Antibody variants against a Streptococcus cytoplasmic protein

The surface this antibody Fv covers is a patch of strands and neighbouring loops, where hydrophobic side chains lie among polar and charged ones. It belongs to a cytoplasmic protein from Streptococcus, of which the sequence here may be one domain.

Target: MEIKDLVLKNDILKDLVYLGQLETLSNFNGEKGQFQVHQVTDRKGMIFHVVTKASADLFEMKSAIELVNPVFFVDERYGASMTPALNVQAEKIVKK

Starting design: VH: QVQLQESGPGLVKPSETLSLTCTVSGFSVEDSMWHWVRQAPGKGLEWLGVIVDDMPGNYNTPFTSRLTISVDTSKNQFSLKLSSVTAADTAVYYCARQVKTGFEHWGQGTLVTVSS VL: EIVLTQSPDFQSVTPKEKVTITCRASQSVSSNLHWYQQKPDQSPKLLIKHASTLQSGIPSRFSGSGSGTDFTLTINSLEAEDAATYYCQQTYGIPITFGQGTKLEIK

This is the structural model for those sequences.
């Protein structure tokens, strides 16, 4: 199973729970702007980050959420690494 | 104001299970990310894992087979069980609450000695 | 795993002087780097969060800077009460990791 096969599968994103906002960024993936880094869980022990453009939306911890137009990508810092960290960018987060 | 306090036996025999409880006051245990961190005598801090309510815990790699973290909402507590302990598990154990990203609240720590 | 390496391991300093402690991450942690102070027989205390944000109740002589891989904790006018061990912590990646610590003593 290669990392690109994981990037093409969206099933791991079907049952997500919001944990909180970690930080804001002034640029991401070559784009300047305001972005928010969110922490989420798949309810199976995986905790990962989702980057979105900044918004005024507020989500409570443990809220069921969905990602709009999520894109998995390999962080170049982890290129040859076997690190299980997922990098996800989404257009936005919505309450389920 | 949020307060955390660790409790449990200070002496555990090798091969047995280390069991600790963190009692939370001033905040609901259901509503935060709760961590266990330990510190061997004279050594640095080591993250053990995190729990969010009744969801499966996320554990540091060396501990995935021996560590269980769980929450008891009726007592407003979360707990740690570390099985098959050895002398290398002797440490001060801390519970901590994550607020956004930082660990803003810590228990006072409890020393657990693994010895015959 | 993201390794945090602090420098120096130990420093003996004169009161009122400036102290600088560094933390280098083995890979970028963005600004998810925090600093803690720990005195003997006490739990760690959060000083700086998100690289540079001073925690409520912490004296303004403490400051933090950096992003990515290189971070600095500065104590601008050392007080005797600042003798302690200082740890950096990253929460960017799982597992969460700490630096090995910097012990600060007063001459």
């Amino acid at each position: 199973m290669e990392i690109k096969d994981l990037v093409l599968k969206n099933d791991i994103l079907k049952d997500l729970v919001y944990l909180g906002q970690l930080e804001t960024l002034s640029n991401f993936n070559g784009e300047k702007g305001q972005f928010q880094v969110h922490q989420v869980t798949d309810r199976k022990g995986m905790i990962f980050h989702v980057v979105t453009k900044a918004s005024a939306d507020l989500f409570e911890m443990k809220s069921a959420i969905e990602l709009v137009n999520p894109v998995f990508f390999v962080d170049e810092r982890y290129g040859a690494s076997m690190t299980p960290a997922l990098n996800v960018q989404a257009e936005k987060i919505v309450k389920k | 104001q949020v307060q955390l306090q660790e409790s449990g036996p200070g002496l555990v025999k090798p091969s047995e299970t280390l069991s600790l409880t963190c009692t939370v006051s001033g905040f609901s245990v259901e509503d935060s990310m709760w961590h266990w961190v330990r510190q061997a005598p004279g050594k640095g801090l080591e993250w053990l894992g995190v729990i969010v309510d009744d969801m499966p815990g996320n554990y540091n790699t060396p501990f995935t087979s021996r560590l269980t973290i769980s929450v008891d909402t009726s007592k407003n507590q979360f707990s740690l069980k570390l099985s098959s302990v050895t002398a290398a598990d002797t440490a001060v154990y801390y519970c901590a609450r994550q607020v956004k990203t930082g660990f803003e609240h810590w228990g006072q720590g409890t020393l657990v000695t693994v010895s015959s | 795993e993201i390794v945090l390496t602090q420098s120096p391991d130990f420093q003996s300093v004169t009161p009122k002087e400036k102290v600088t402690i560094t933390c280098r991450a083995s890979q970028s942690v963005s600004s998810n780097l925090h600093w803690y102070q720990q005195k003997p027989d006490q739990s760690p205390k959060l000083l700086i969060k998100h690289a540079s944000t001073l925690q409520s109740g912490i004296p303004s002589r403490f400051s933090g800077s950096g992003s990515g891989t290189d971070f600095t904790l500065t104590i601008n006018s050392l007080e005797a009460e600042d003798a302690a061990t200082y740890y950096c912590q990253q929460t960017y990646g799982i597992p969460i990791t700490f630096g090995q610590g910097t012990k600060l003593e007063i001459k």

All complexes described are models, and the binding outcomes are predicted from them rather than measured. Numbering is sequential along each chain, not by an antibody scheme. Binder residues are marked VH or VL, and all others are the target's.

At the start, the VH loops meet Val17, Leu19 and Leu22 on the strands, and Lys62 and the stretch from Arg43 to Gly45 in the loops. VL lies against Glu23, His49, Arg77 and Tyr78. Each variant is built on and compared with the template, the best design so far.

Q: What does VH D31V + P56V do to the starting design?

A: Computed binding goes down sharply. In the template, VH Asp31 in CDR-H1 forms a salt bridge with Lys62, and VH Pro56 in CDR-H2 rests against Arg43 and Lys44. Valine cannot pair with a charge, which may contribute, but the variant has no reliable modelled placement and neither edit can be blamed alone.

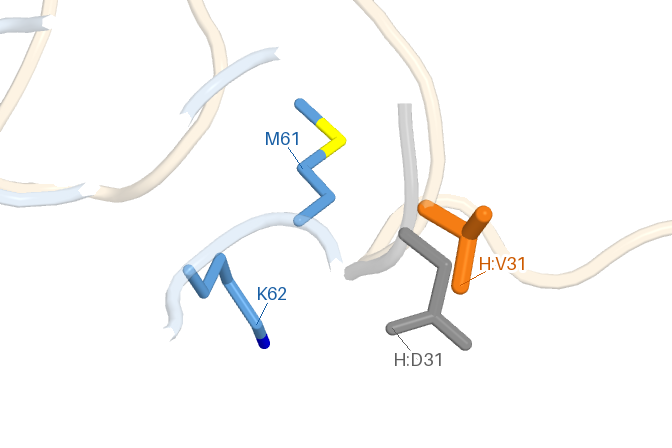
VH D31V overlaid on the template's pose near Met61 and Lys62, with the old side chain gray, the new one orange and target residues blue. Only one of the repeated predictions is pictured each time, with dashes for its possible hydrogen bonds; the text follows the consensus of the predictions, so the two can differ.

Q: How does VH D53L + K100N fare?

A: It brings computed binding far down. VH Asp53 in CDR-H2 also forms a salt bridge with Lys62, while VH Lys100 in CDR-H3 only grazes Gln21 and Leu22. Removing the acid is a plausible cause, though the modelled complex is too uncertain to show the new contacts.

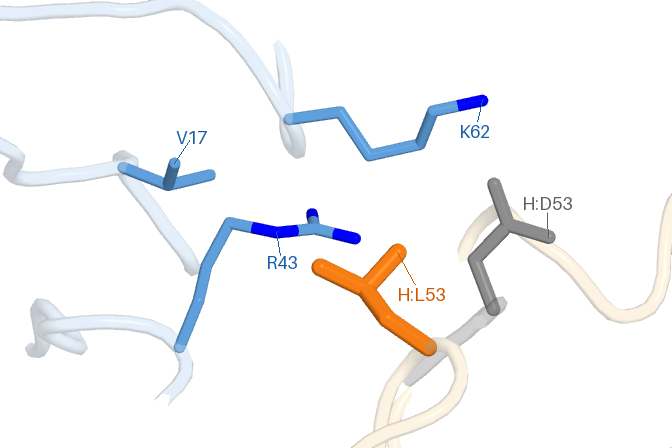
VH D53L with Val17, Arg43 and Lys62.

Q: What follows from VH P56E + VL N32S?

A: Computed binding goes up, and this becomes the template. VH Glu56 stays against Lys44 and adds a backbone-to-backbone hydrogen bond with Arg43, perhaps because replacing proline supplies an amide hydrogen and loosens the loop. VL Ser32 in CDR-L1 hydrogen-bonds to Glu23 as the asparagine did. VH Met55 also settles against Lys62, and VL His50 against Glu23, so the gain may have several sources.

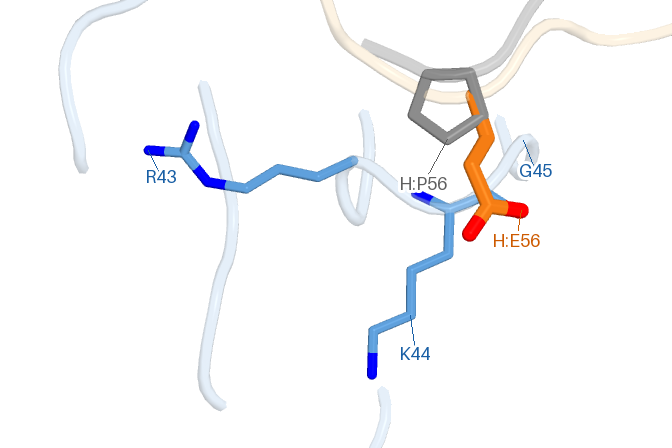
VH P56E beside Arg43, Lys44 and Gly45.

Q: What is the effect of VL I94Y in CDR-L3?

A: Computed binding rises, and the edit is kept. The isoleucine hardly reaches Ile47, whereas VL Tyr94 lies against it and hydrogen-bonds to Gln39. Tyrosine appears to suit this mixed strand surface, offering a ring to the hydrophobic side chain and a hydroxyl to the amide.

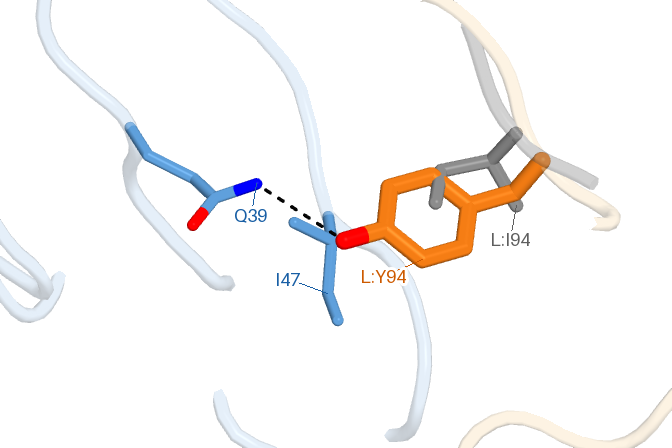
VL I94Y with Gln39 and Ile47.

Q: How does VH V50W + T101R compare with the template?

A: Computed binding goes down steeply. VH Val50 in CDR-H2 sits at the edge of Ile47, and VH Thr101 in CDR-H3 leans on Leu22. Both replacements are much larger and may crowd the interface, although no dependable arrangement emerges to confirm it.

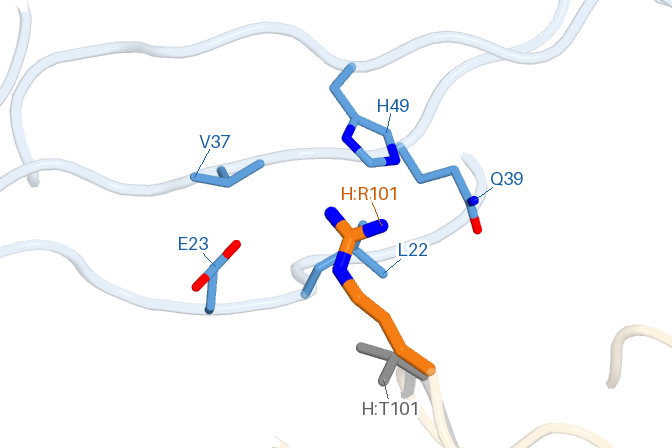
VH T101R overlaid on the template's pose, with Leu22, Glu23, Gln39 and His49.

Q: What happens with VH E56W + N58H?

A: There is a large drop in computed binding. These CDR-H2 positions hold a target loop by its backbone, VH Glu56 at Arg43 and VH Asn58 at Gly45. Bulkier rings might spoil that close fit, but the variant cannot be placed with confidence.

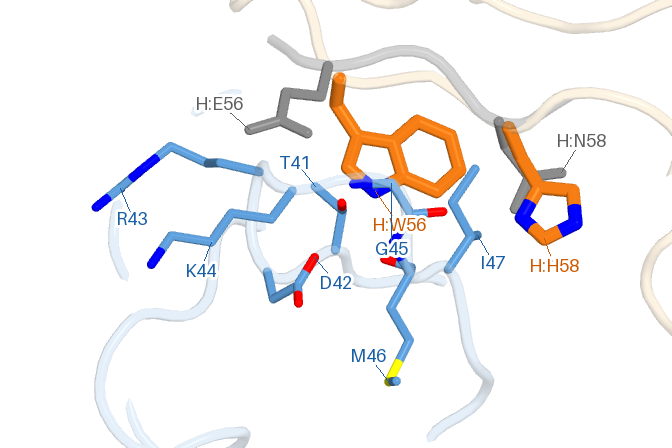
VH E56W + N58H overlaid on the template's pose, along Thr41 to Ile47.

Q: What does VL Y94E change?

A: Computed binding goes down, so the tyrosine stays. VL Glu94 loses the hydrogen bond to Gln39 and only brushes Ile47. Since isoleucine also does less well, the position seems to reward tyrosine's combination of reach, packing surface and polar tip.

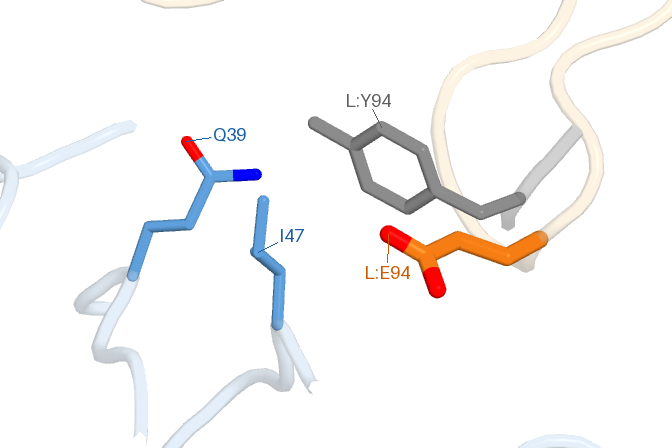
VL Y94E with Gln39 and Ile47.

Q: Where does VH D53E + VL H50R lead?

A: It takes computed binding down. VH Glu53 preserves the packing and salt bridge with Lys62. In CDR-L2, however, VL Arg50 gives up histidine's hydrogen bond and packing with Glu23, and elsewhere VH Gln98 loses a hydrogen bond to Gln39. The contacts point toward the VL edit without isolating it, and suggest that a positive charge near Glu23 does not guarantee a fit.

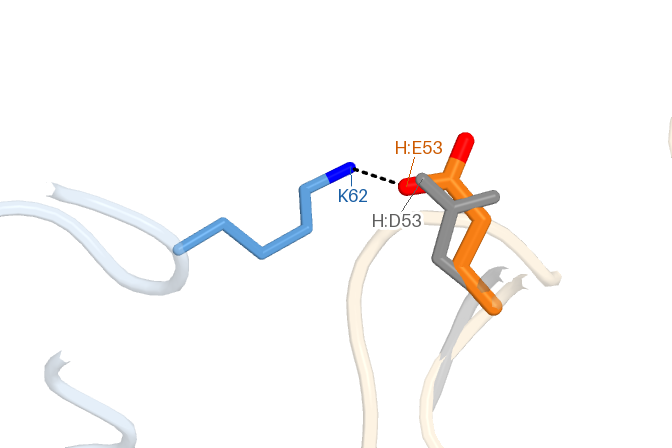
VH D53E beside Lys62.

Q: What comes of VL S28Q?

A: Computed binding stays about level, and the template is unchanged. VL Ser28 in CDR-L1 has no consistent partner in this template, and the longer glutamine merely skims Asp75 and Arg77, apparently too lightly to matter.

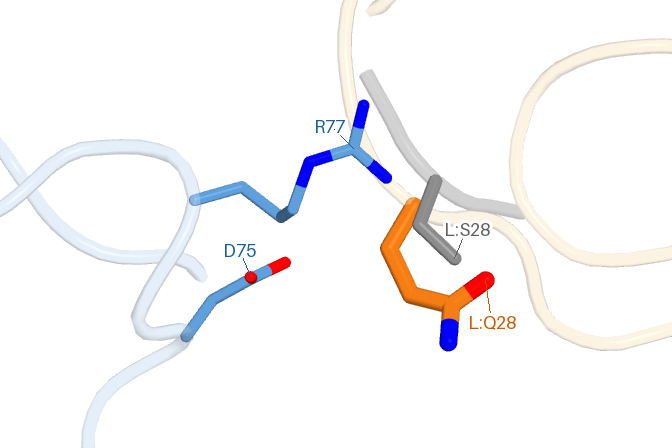
VL S28Q near Asp75 and Arg77.

Q: And VH E56D?

A: Computed binding holds roughly steady, so VH Glu56 remains. Aspartate makes the same backbone hydrogen bond with Arg43 and the same contact with Lys44, while VL His50 gains a bond to the Leu22 backbone. An interaction through the main chain would explain why the acid's length matters little.

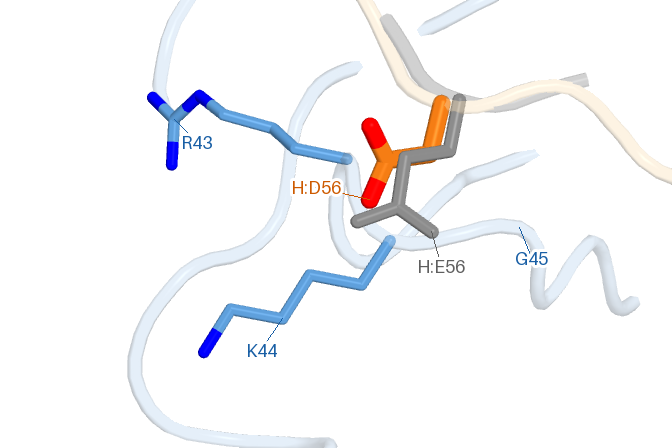
VH E56D with Arg43, Lys44 and Gly45.

Q: What is the result of VH G57P + VL Q27Y?

A: Computed binding goes up, and both edits join the template. VL Gln27 in CDR-L1 lies against Arg77, whereas the tyrosine spreads over Tyr78, Thr83 and Pro84, a loop surface that plausibly suits an aromatic ring. VH Pro57, like the glycine, scarcely meets Gly45. It could help by stiffening CDR-H2, but the two contributions cannot be separated.

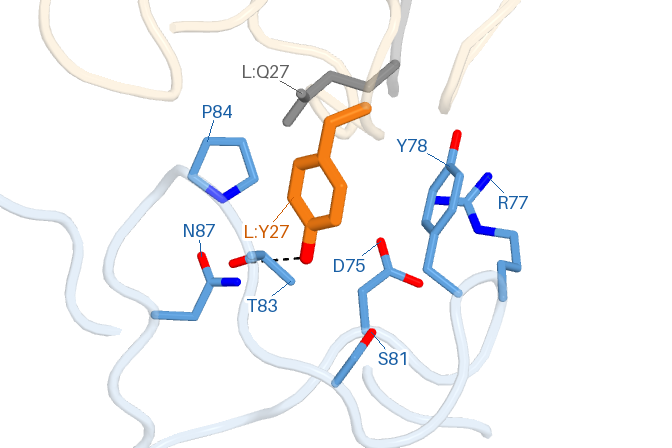
VL Q27Y among Asp75, Arg77, Tyr78, Thr83 and Pro84.

Q: How does the design respond to VH M55E + N58L?

A: Computed binding falls a long way. VH Met55 in CDR-H2 nestles against Val17, Arg43 and Lys62, and VH Asn58 hydrogen-bonds to the Gly45 backbone. Glutamate would put a charge by the hydrophobic valine, and leucine's side chain cannot hydrogen-bond. Either could hurt, but there is no trustworthy placement to inspect.

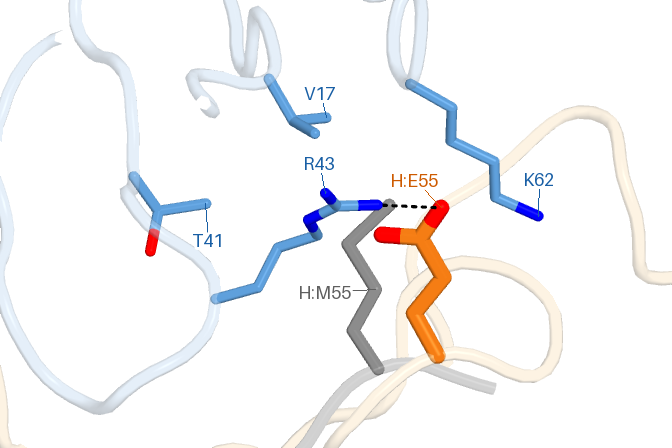
VH M55E with Val17, Thr41, Arg43 and Lys62.

Q: What does VH T101G do?

A: It sends computed binding up and is carried forward. Glycine gives up most of threonine's contact with Leu22, so local packing does not explain the result. Nearby, VL Ser31 and VL His50 both gain hydrogen bonds to Glu23. A smaller, more flexible residue in CDR-H3 may let VL seat better.

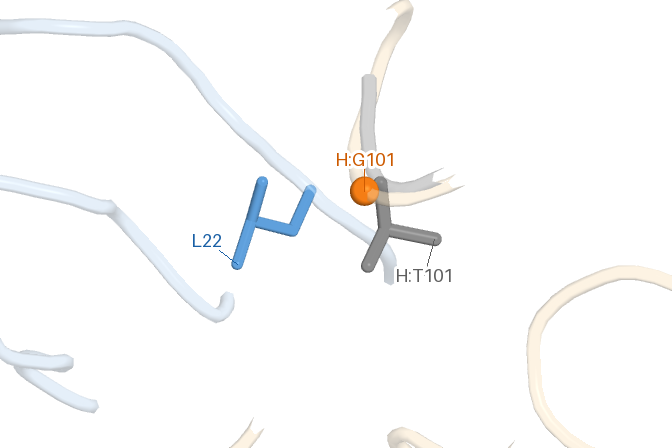
VH T101G beside Leu22.

Q: How does VL S31H turn out?

A: Computed binding is about the same, and the template keeps serine. This CDR-L1 edit exchanges a hydrogen bond to Glu23 for packing against Leu25, and the two appear to balance.

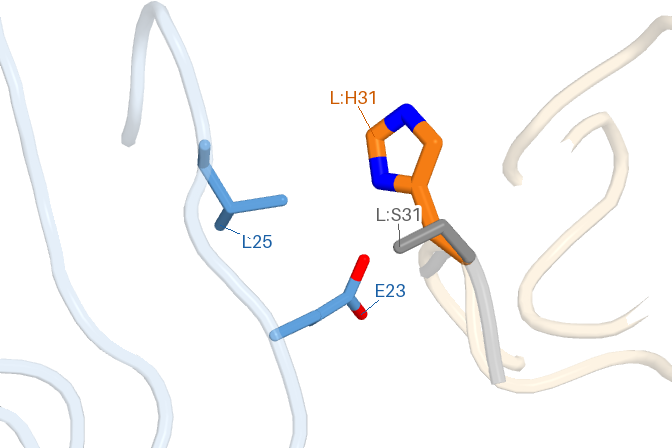
VL S31H with Glu23 and Leu25.

Q: What happens with VH S32V + VL H50K?

A: Computed binding goes down by a wide margin. VL His50 fits against Leu22 and Glu23 and hydrogen-bonds to both, while lysine only grazes Gln21. In CDR-H1, VH Val32 trades a faint contact with Met61 for one with Lys62. The VH Asp31 salt bridge disappears, as does the packing of VH Met33 on Ile47 and VH Met55 on Lys62. New VL contacts with Arg77, Glu23 and His49 evidently do not compensate, and either edit could drive the shift.

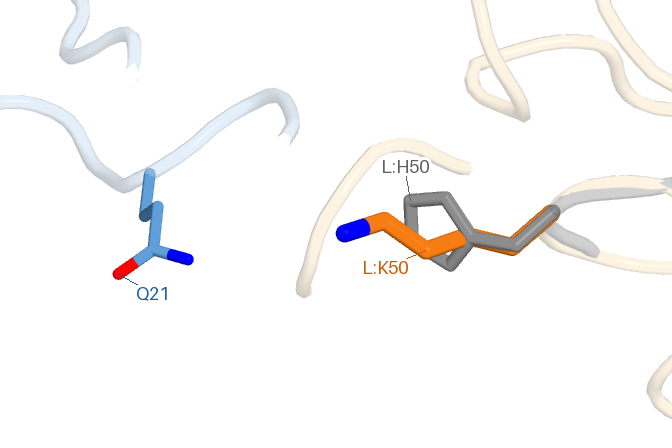
VL H50K near Gln21, with the template overlaid on the variant's pose.

The best design overall carries VH P56E + G57P + T101G and VL Q27Y + N32S + I94Y. Its computed binding is far above that of the start, and its interface is modelled with confidence.

Final design: VH: QVQLQESGPGLVKPSETLSLTCTVSGFSVEDSMWHWVRQAPGKGLEWLGVIVDDMEPNYNTPFTSRLTISVDTSKNQFSLKLSSVTAADTAVYYCARQVKGGFEHWGQGTLVTVSS VL: EIVLTQSPDFQSVTPKEKVTITCRASYSVSSSLHWYQQKPDQSPKLLIKHASTLQSGIPSRFSGSGSGTDFTLTINSLEAEDAATYYCQQTYGYPITFGQGTKLEIK

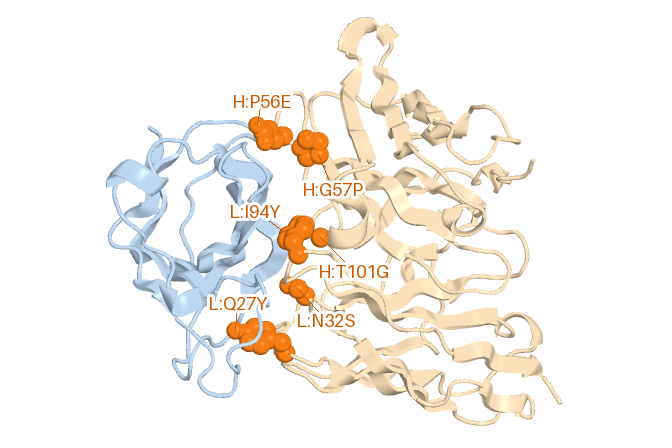
The whole final complex, with the target pale blue, the binder pale orange and side chains that differ from the start as orange spheres.

On VH, the predictions favor acids at positions 31 and 53 around Lys62, with hydrophobic VH Met33, VH Val52 and VH Met55 covering Val17, Leu19 and Ile47. Along the loop from Arg43 to Gly45, they favor hydrogen bonds to the target's backbone, made by glutamate or aspartate at VH 56 and asparagine at VH 58. Beside Leu22, glycine is preferred at VH 101.

On VL, the predictions favor tyrosine at position 94 to span Gln39 and Ile47, and histidine at position 50 against Leu22 and Glu23. VL Tyr27 against Tyr78 and Thr83 also looks useful, though it is seen only together with VH Pro57. VL 28 and VL 31 tolerate the substitutions tried.

The predictions argue against an acid at VL 94. With less certainty, because these edits come in pairs, they also argue against removing the acids around Lys62, replacing VH Met55 or VH Asn58, adding bulk at VH 32, 50, 56 or 101, and putting a long basic side chain at VL 50.